Reshaping a nanobody interface against a Methylobacterium DUF6894 protein

The nanobody covered a mixed surface on the target, a DUF6894 domain-containing protein from Methylobacterium. It spanned a helix bearing both nonpolar and acidic side chains, the strands beside it, and the end of the chain. All structures and binding effects described here were computed, and none were measured.

Target sequence: MPRYFIDATVGSRRQRDCEGVIALDDLSAHEIAVATLHDLARIATAEGREAPLSAVVRTEEDESLCTVSMTIRTEWNRDRRQGVGQMLEDVV

Starting nanobody: EVQVVESGGGLVQPGGSLRLSCAASGFSFDNIYASMAWYRQAPGNQHERVAIILFLGSTEYRDSVKGRFTISRDNAKNTGYLQMNSLKSEDTAVYYCATILRRPGNFSEFYEYWGQGTQVTVSS

Computed backbone of the complex, before any changes:
Amino acid sequence: MPRYFIDATVGSRRQRDCEGVIALDDLSAHEIAVATLHDLARIATAEGREAPLSAVVRTEEDESLCTVSMTIRTEWNRDRRQGVGQMLEDVV
Amino acid sequence: EVQVVESGGGLVQPGGSLRLSCAASGFSFDNIYASMAWYRQAPGNQHERVAIILFLGSTEYRDSVKGRFTISRDNAKNTGYLQMNSLKSEDTAVYYCATILRRPGNFSEFYEYWGQGTQVTVSS
């Protein structure tokens, strides 16, 4: 099965994937990139970040297969209540 | 092999300051799939999280250390820090650096790596 590389960008932070992932085919690699963006979106929201997200799928030949993009925009219609707990305290 | 190693502990009087360091190897702290945290454990107690730099760089602190402790990292040196000011006797503990690493496409699967710890003693 081919190896693919999923480079991610969250706002100005870029992460080049040097390890890669094994996927059945191009469509499967695309699905992994979408899943990665969903995970990054959850992290960005939890950390209070509003930033564009993207992932580029590269082949073993270092060619760009596809780019997947995601944007979350939040408009607050009233003042926020601040909670007493921290979301990531239990992640460890 | 992923490792983190703490240093900078010692004996200090109440009101004093220390800076702890956490040197990383086998991975980069400049990594959206990695967090970095400081924990402490006093004798007879469980580990408690003191401070964390989350995956995208936000910081969180235990209420008892807010305003006194500052977590940071230097990505060029691949080293994290905990600046501890206005130390109190209740801050006496072994301090551990810890990191959580995740993988693209499956953030529900993660790995924890812990250092060996560095002793901090606050004594009058």

Residues are numbered sequentially along each chain, without an antibody numbering scheme. Each candidate carried one substitution in the binder and was compared with the template, meaning the best design up to that point.

The first candidate carried F107L in CDR3, where phenylalanine lay against target D39 and I43 and made a backbone hydrogen bond to D39. Predicted affinity fell, and the template was kept. No reliable binding pose emerged, but leucine may have covered the helix less well than the broad ring.

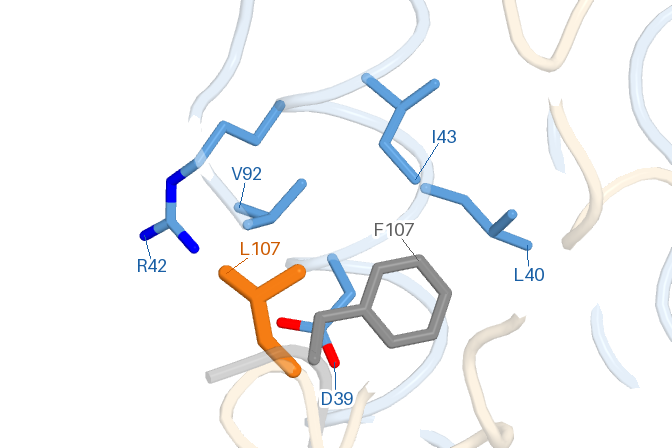
F107L is shown near target D39 and I43, with the old side chain gray, the new one orange and target residues blue. Dashes in these pictures mark polar contacts in a single prediction; the text counts only contacts that most of the models share.

I32S replaced a CDR1 isoleucine that touched target R13, Q15 and L40, with a backbone hydrogen bond to Q15. It was predicted to weaken binding and was dropped. The binder's placement became uncertain, perhaps because serine offered too little nonpolar surface.

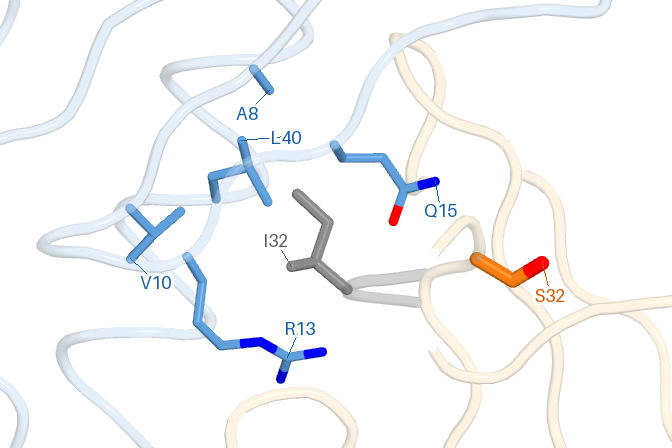
I32S is overlaid on the template's pose near target R13, Q15 and L40.

In CDR2, L56S changed a leucine nestled among target V10, I43, A44, E47 and R49. Predicted affinity fell sharply, so leucine stayed. The complex could not be modelled with confidence, but a small polar residue probably left this partly hydrophobic niche unfilled.

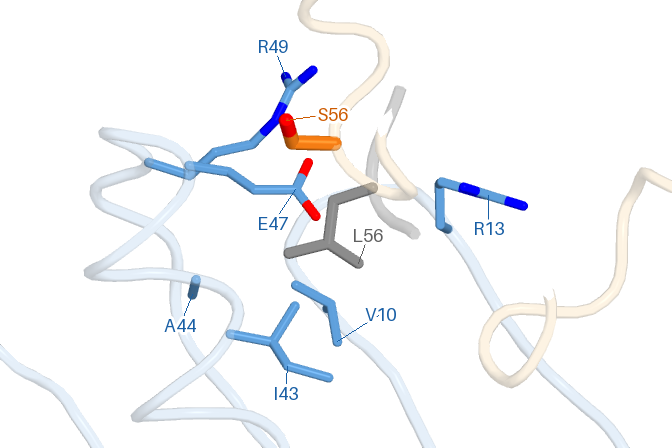
L56S is overlaid on the template's pose near target V10, I43 and A44.

I32W put a large aromatic ring where isoleucine met target R13, Q15 and L40. This was predicted to impair binding and was set aside. With no dependable pose for either serine or tryptophan, the site seemed to need a particular shape as well as hydrophobicity.

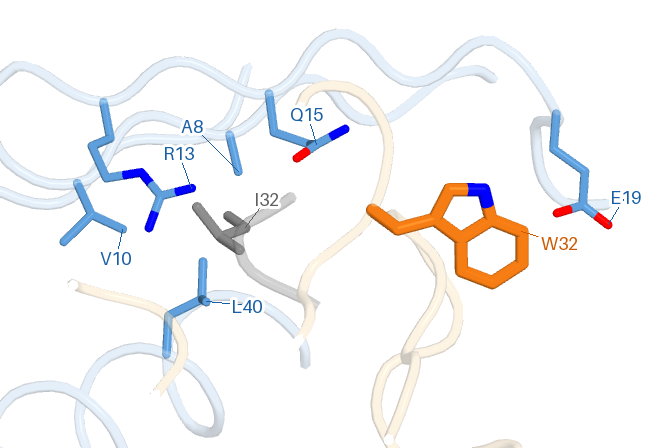
I32W is superimposed on the template's pose beside target R13, Q15 and L40.

L54V shortened a CDR2 side chain resting on target E47 and L88. Predicted affinity fell, leaving the template unchanged. The new contacts were uncertain, though valine may have lacked the reach to span both residues.

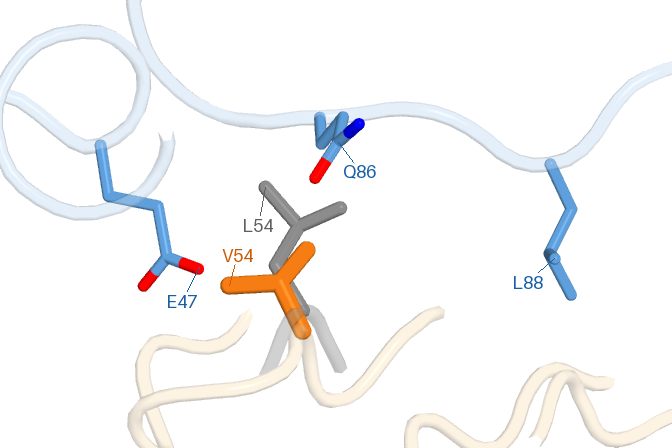
L54V appears with target E47, Q86 and L88.

E112I removed a CDR3 charge that only grazed target V91. It was predicted to weaken binding greatly and was discarded. No trustworthy pose was obtained, and the faint original contact did not explain so large an effect.

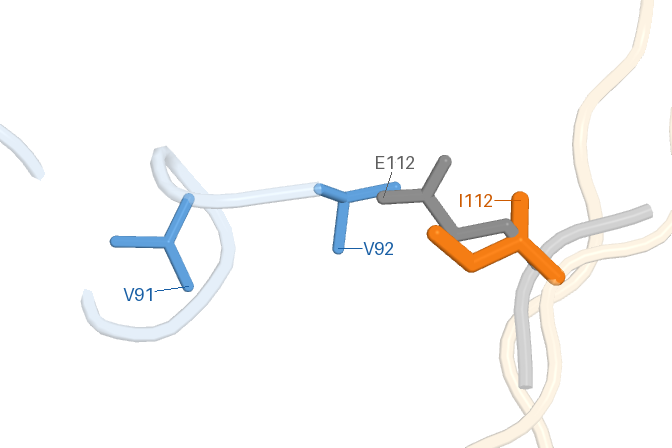
E112I is shown beside target V91 and V92.

S58E lengthened a CDR2 residue lying against target E47. Predicted affinity fell, and serine was retained. The geometry remained unresolved, but repulsion between two nearby glutamates was a plausible cause.

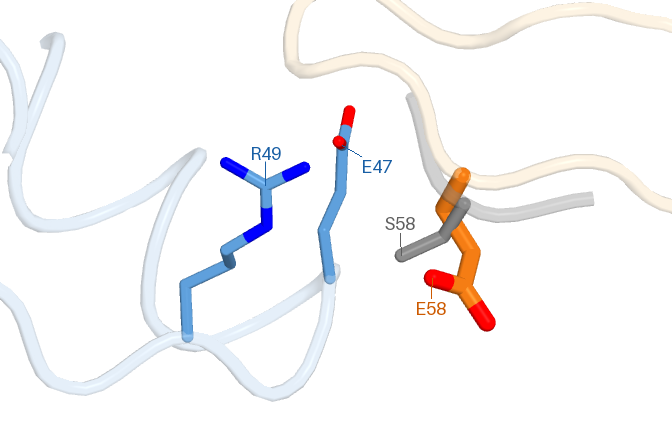
S58E appears with target E47 and R49.

Y111R replaced a CDR3 tyrosine that had no lasting contact with the target. It was predicted to strengthen binding, and this candidate became the template. Arginine made no lasting contact either, although binder S58 gained a hydrogen bond to target E47. The benefit was presumably indirect.

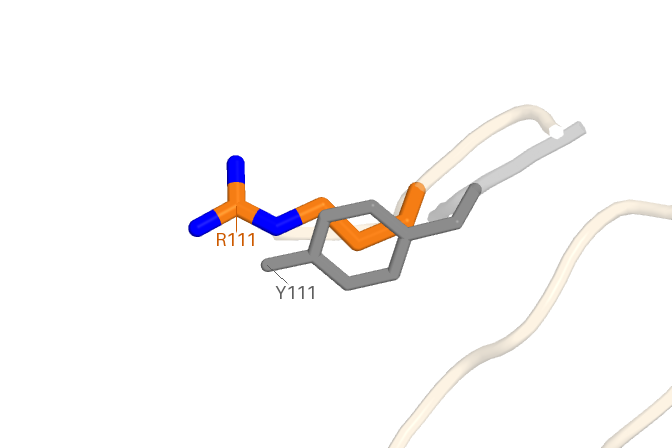
Y111R is shown with no target residue close enough to draw.

F107V returned to the ring that covered target D39 and I43. Predicted affinity fell steeply, and the substitution was dropped. Valine kept the packing and backbone hydrogen bond at D39 but no longer reached I43. Binder S58 also lost its packing on target E47, while binder F55 gained a backbone hydrogen bond to target R13. Together with the leucine result, this suggested a need for a large side chain.

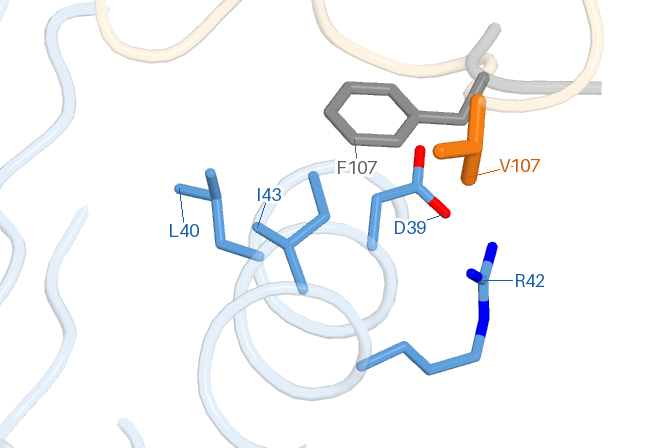
F107V is shown near target D39, R42 and I43.

I32Q placed an amide where isoleucine contacted target R13, Q15 and L40. It was predicted to impair binding severely and was not kept. The binder could not be placed reliably, and flexible, polar glutamine was probably a poor match for a site that suited isoleucine.

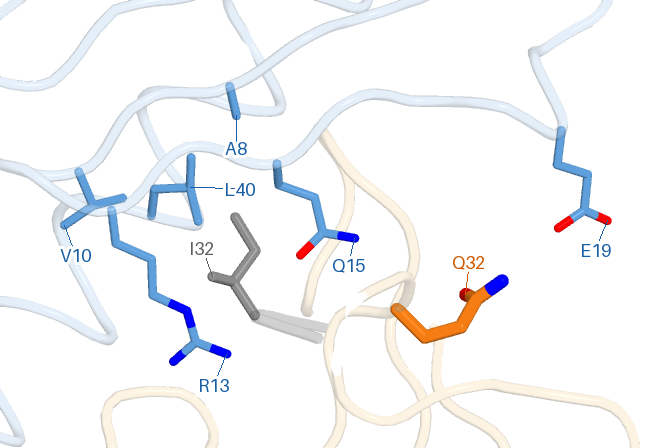
I32Q is overlaid on the template's pose near target R13, Q15 and L40.

D30T changed the CDR1 aspartate that formed a salt bridge with target R13. Predicted affinity fell a long way, so aspartate stayed. The pose was uncertain, but neutral threonine could not reproduce the charge pair, a likely reason for the loss.

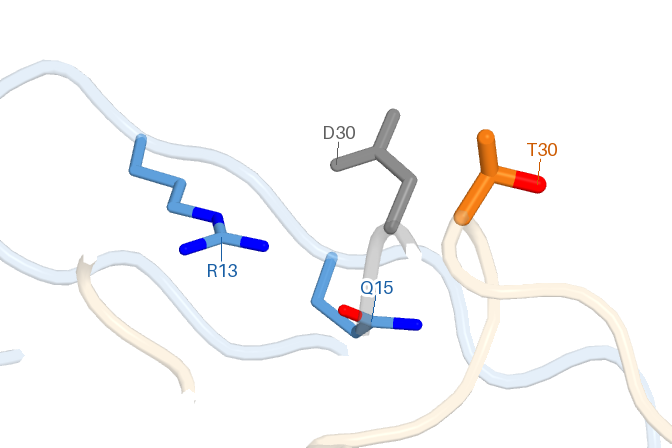
D30T is superimposed on the template's pose beside target R13 and Q15.

L54G removed a side chain that, in this template, touched target E47 and V91. It was predicted to weaken binding and was set aside. Glycine only brushed target E47 and L88. New contacts elsewhere, including binder I52 against target L88, apparently did not compensate. As with valine, lost reach seemed the likely cost.

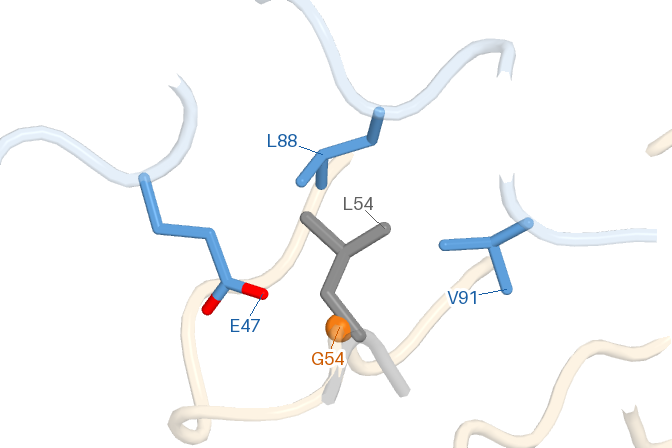
L54G appears with target E47, L88 and V91.

Y33W enlarged a CDR1 aromatic residue that leaned on target Q15 and T36. Predicted affinity rose, and the substitution joined Y111R in the template. Tryptophan lay against target A8, T36, D39, L40 and I43, while binder I32 gave up L40. CDR2 also gained contacts with target E47, L88 and V92. The broader ring probably filled the space between strand and helix more completely.

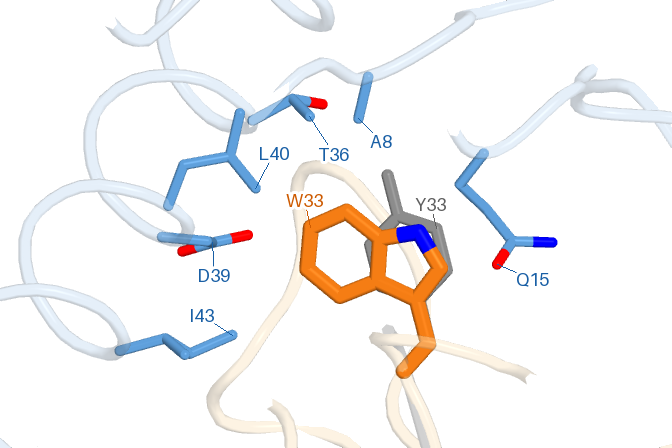
Y33W is shown among target A8, T36, D39, L40 and I43.

E60K reversed the charge of a CDR2 residue resting on target L88. Predicted affinity was essentially unchanged, and the template was retained. Lysine and binder framework residue R49 both formed salt bridges with target D90, but binder L54 left target L88 and binder G57 lost its backbone hydrogen bond to target E47. These gains and losses may have cancelled.

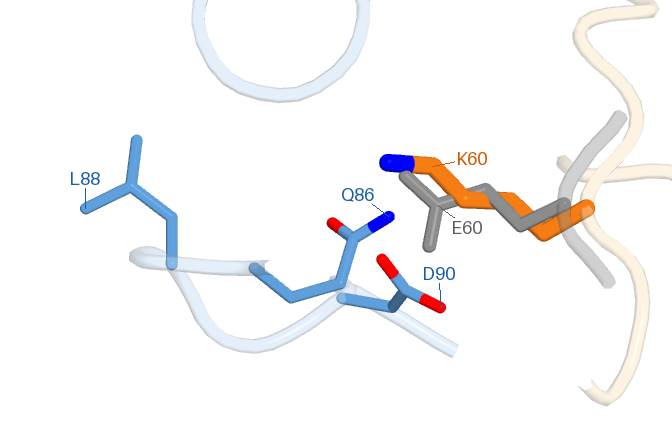
E60K appears with target Q86, L88 and D90.

F110K replaced a CDR3 phenylalanine with no persistent target contact. It was predicted to improve binding and was carried into the template. Lysine merely skimmed target V92, but neighboring binder R111 now formed a salt bridge with target E19. The substitution may have helped the loop present that arginine.

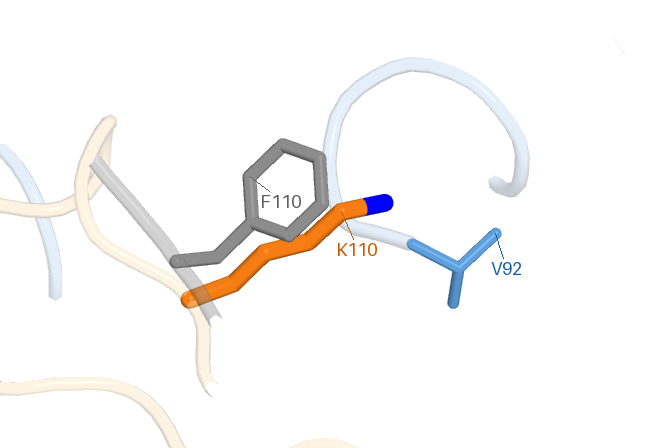
F110K is shown beside target V92.

I32P altered the isoleucine that now packed against target R13 and Q15 and still made a backbone hydrogen bond to Q15. Predicted affinity fell sharply, and isoleucine was kept. Proline touched target Q15 and L40 but lost both R13 and the hydrogen bond. Its different shape and lack of a backbone NH may both have contributed.

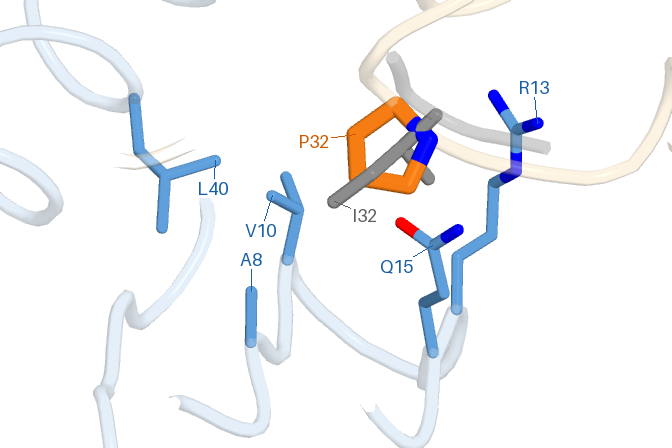
I32P appears with target R13, Q15 and L40.

W33V shrank the side chain that stretched from target A8 to the helix around L40. It was predicted to weaken binding greatly and was discarded. Valine made only glancing contact with target Q15. Despite some new contacts elsewhere, binder D30 lost its salt bridge and binder I32 its backbone hydrogen bond, suggesting that a large ring here also steadied the rest of CDR1.

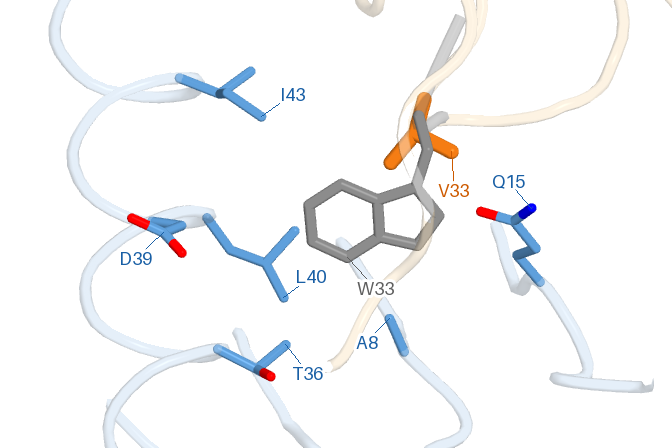
W33V is shown among target A8, Q15, T36 and L40.

The best design combined Y33W, F110K and Y111R. Its predicted affinity was far higher than that of the starting nanobody, and its interface was modelled with confidence.

Final nanobody: EVQVVESGGGLVQPGGSLRLSCAASGFSFDNIWASMAWYRQAPGNQHERVAIILFLGSTEYRDSVKGRFTISRDNAKNTGYLQMNSLKSEDTAVYYCATILRRPGNFSEKREYWGQGTQVTVSS

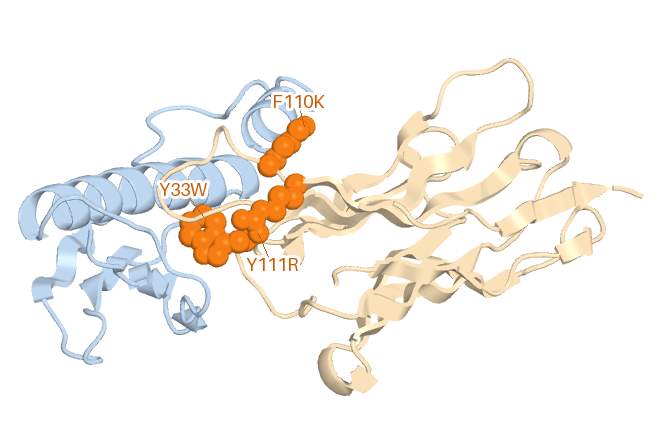
The final complex is shown with the target pale blue, the binder pale orange and the side chains from Y33W, F110K and Y111R as orange spheres.

The predictions favored a binder that gathered large nonpolar side chains around target I43: tryptophan at binder position 33, leucine at 56 and phenylalanine at 107. Leucine at binder position 54 linked that helix to the end of the target chain. Along the strands, the preferred binder residues were aspartate at 30, paired with target R13, and isoleucine at 32, with its backbone bonded to target Q15. In CDR3, basic residues were favored over the original aromatics at 110 and 111, with R111 eventually reaching target E19.

The changes to avoid in the binder, by these predictions, were shrinking the nonpolar anchors, reshaping I32, neutralizing D30 and placing an acid at 58 beside target E47. Keeping binder E112 was also favored over isoleucine, so a residue with little direct contact was not necessarily free to change.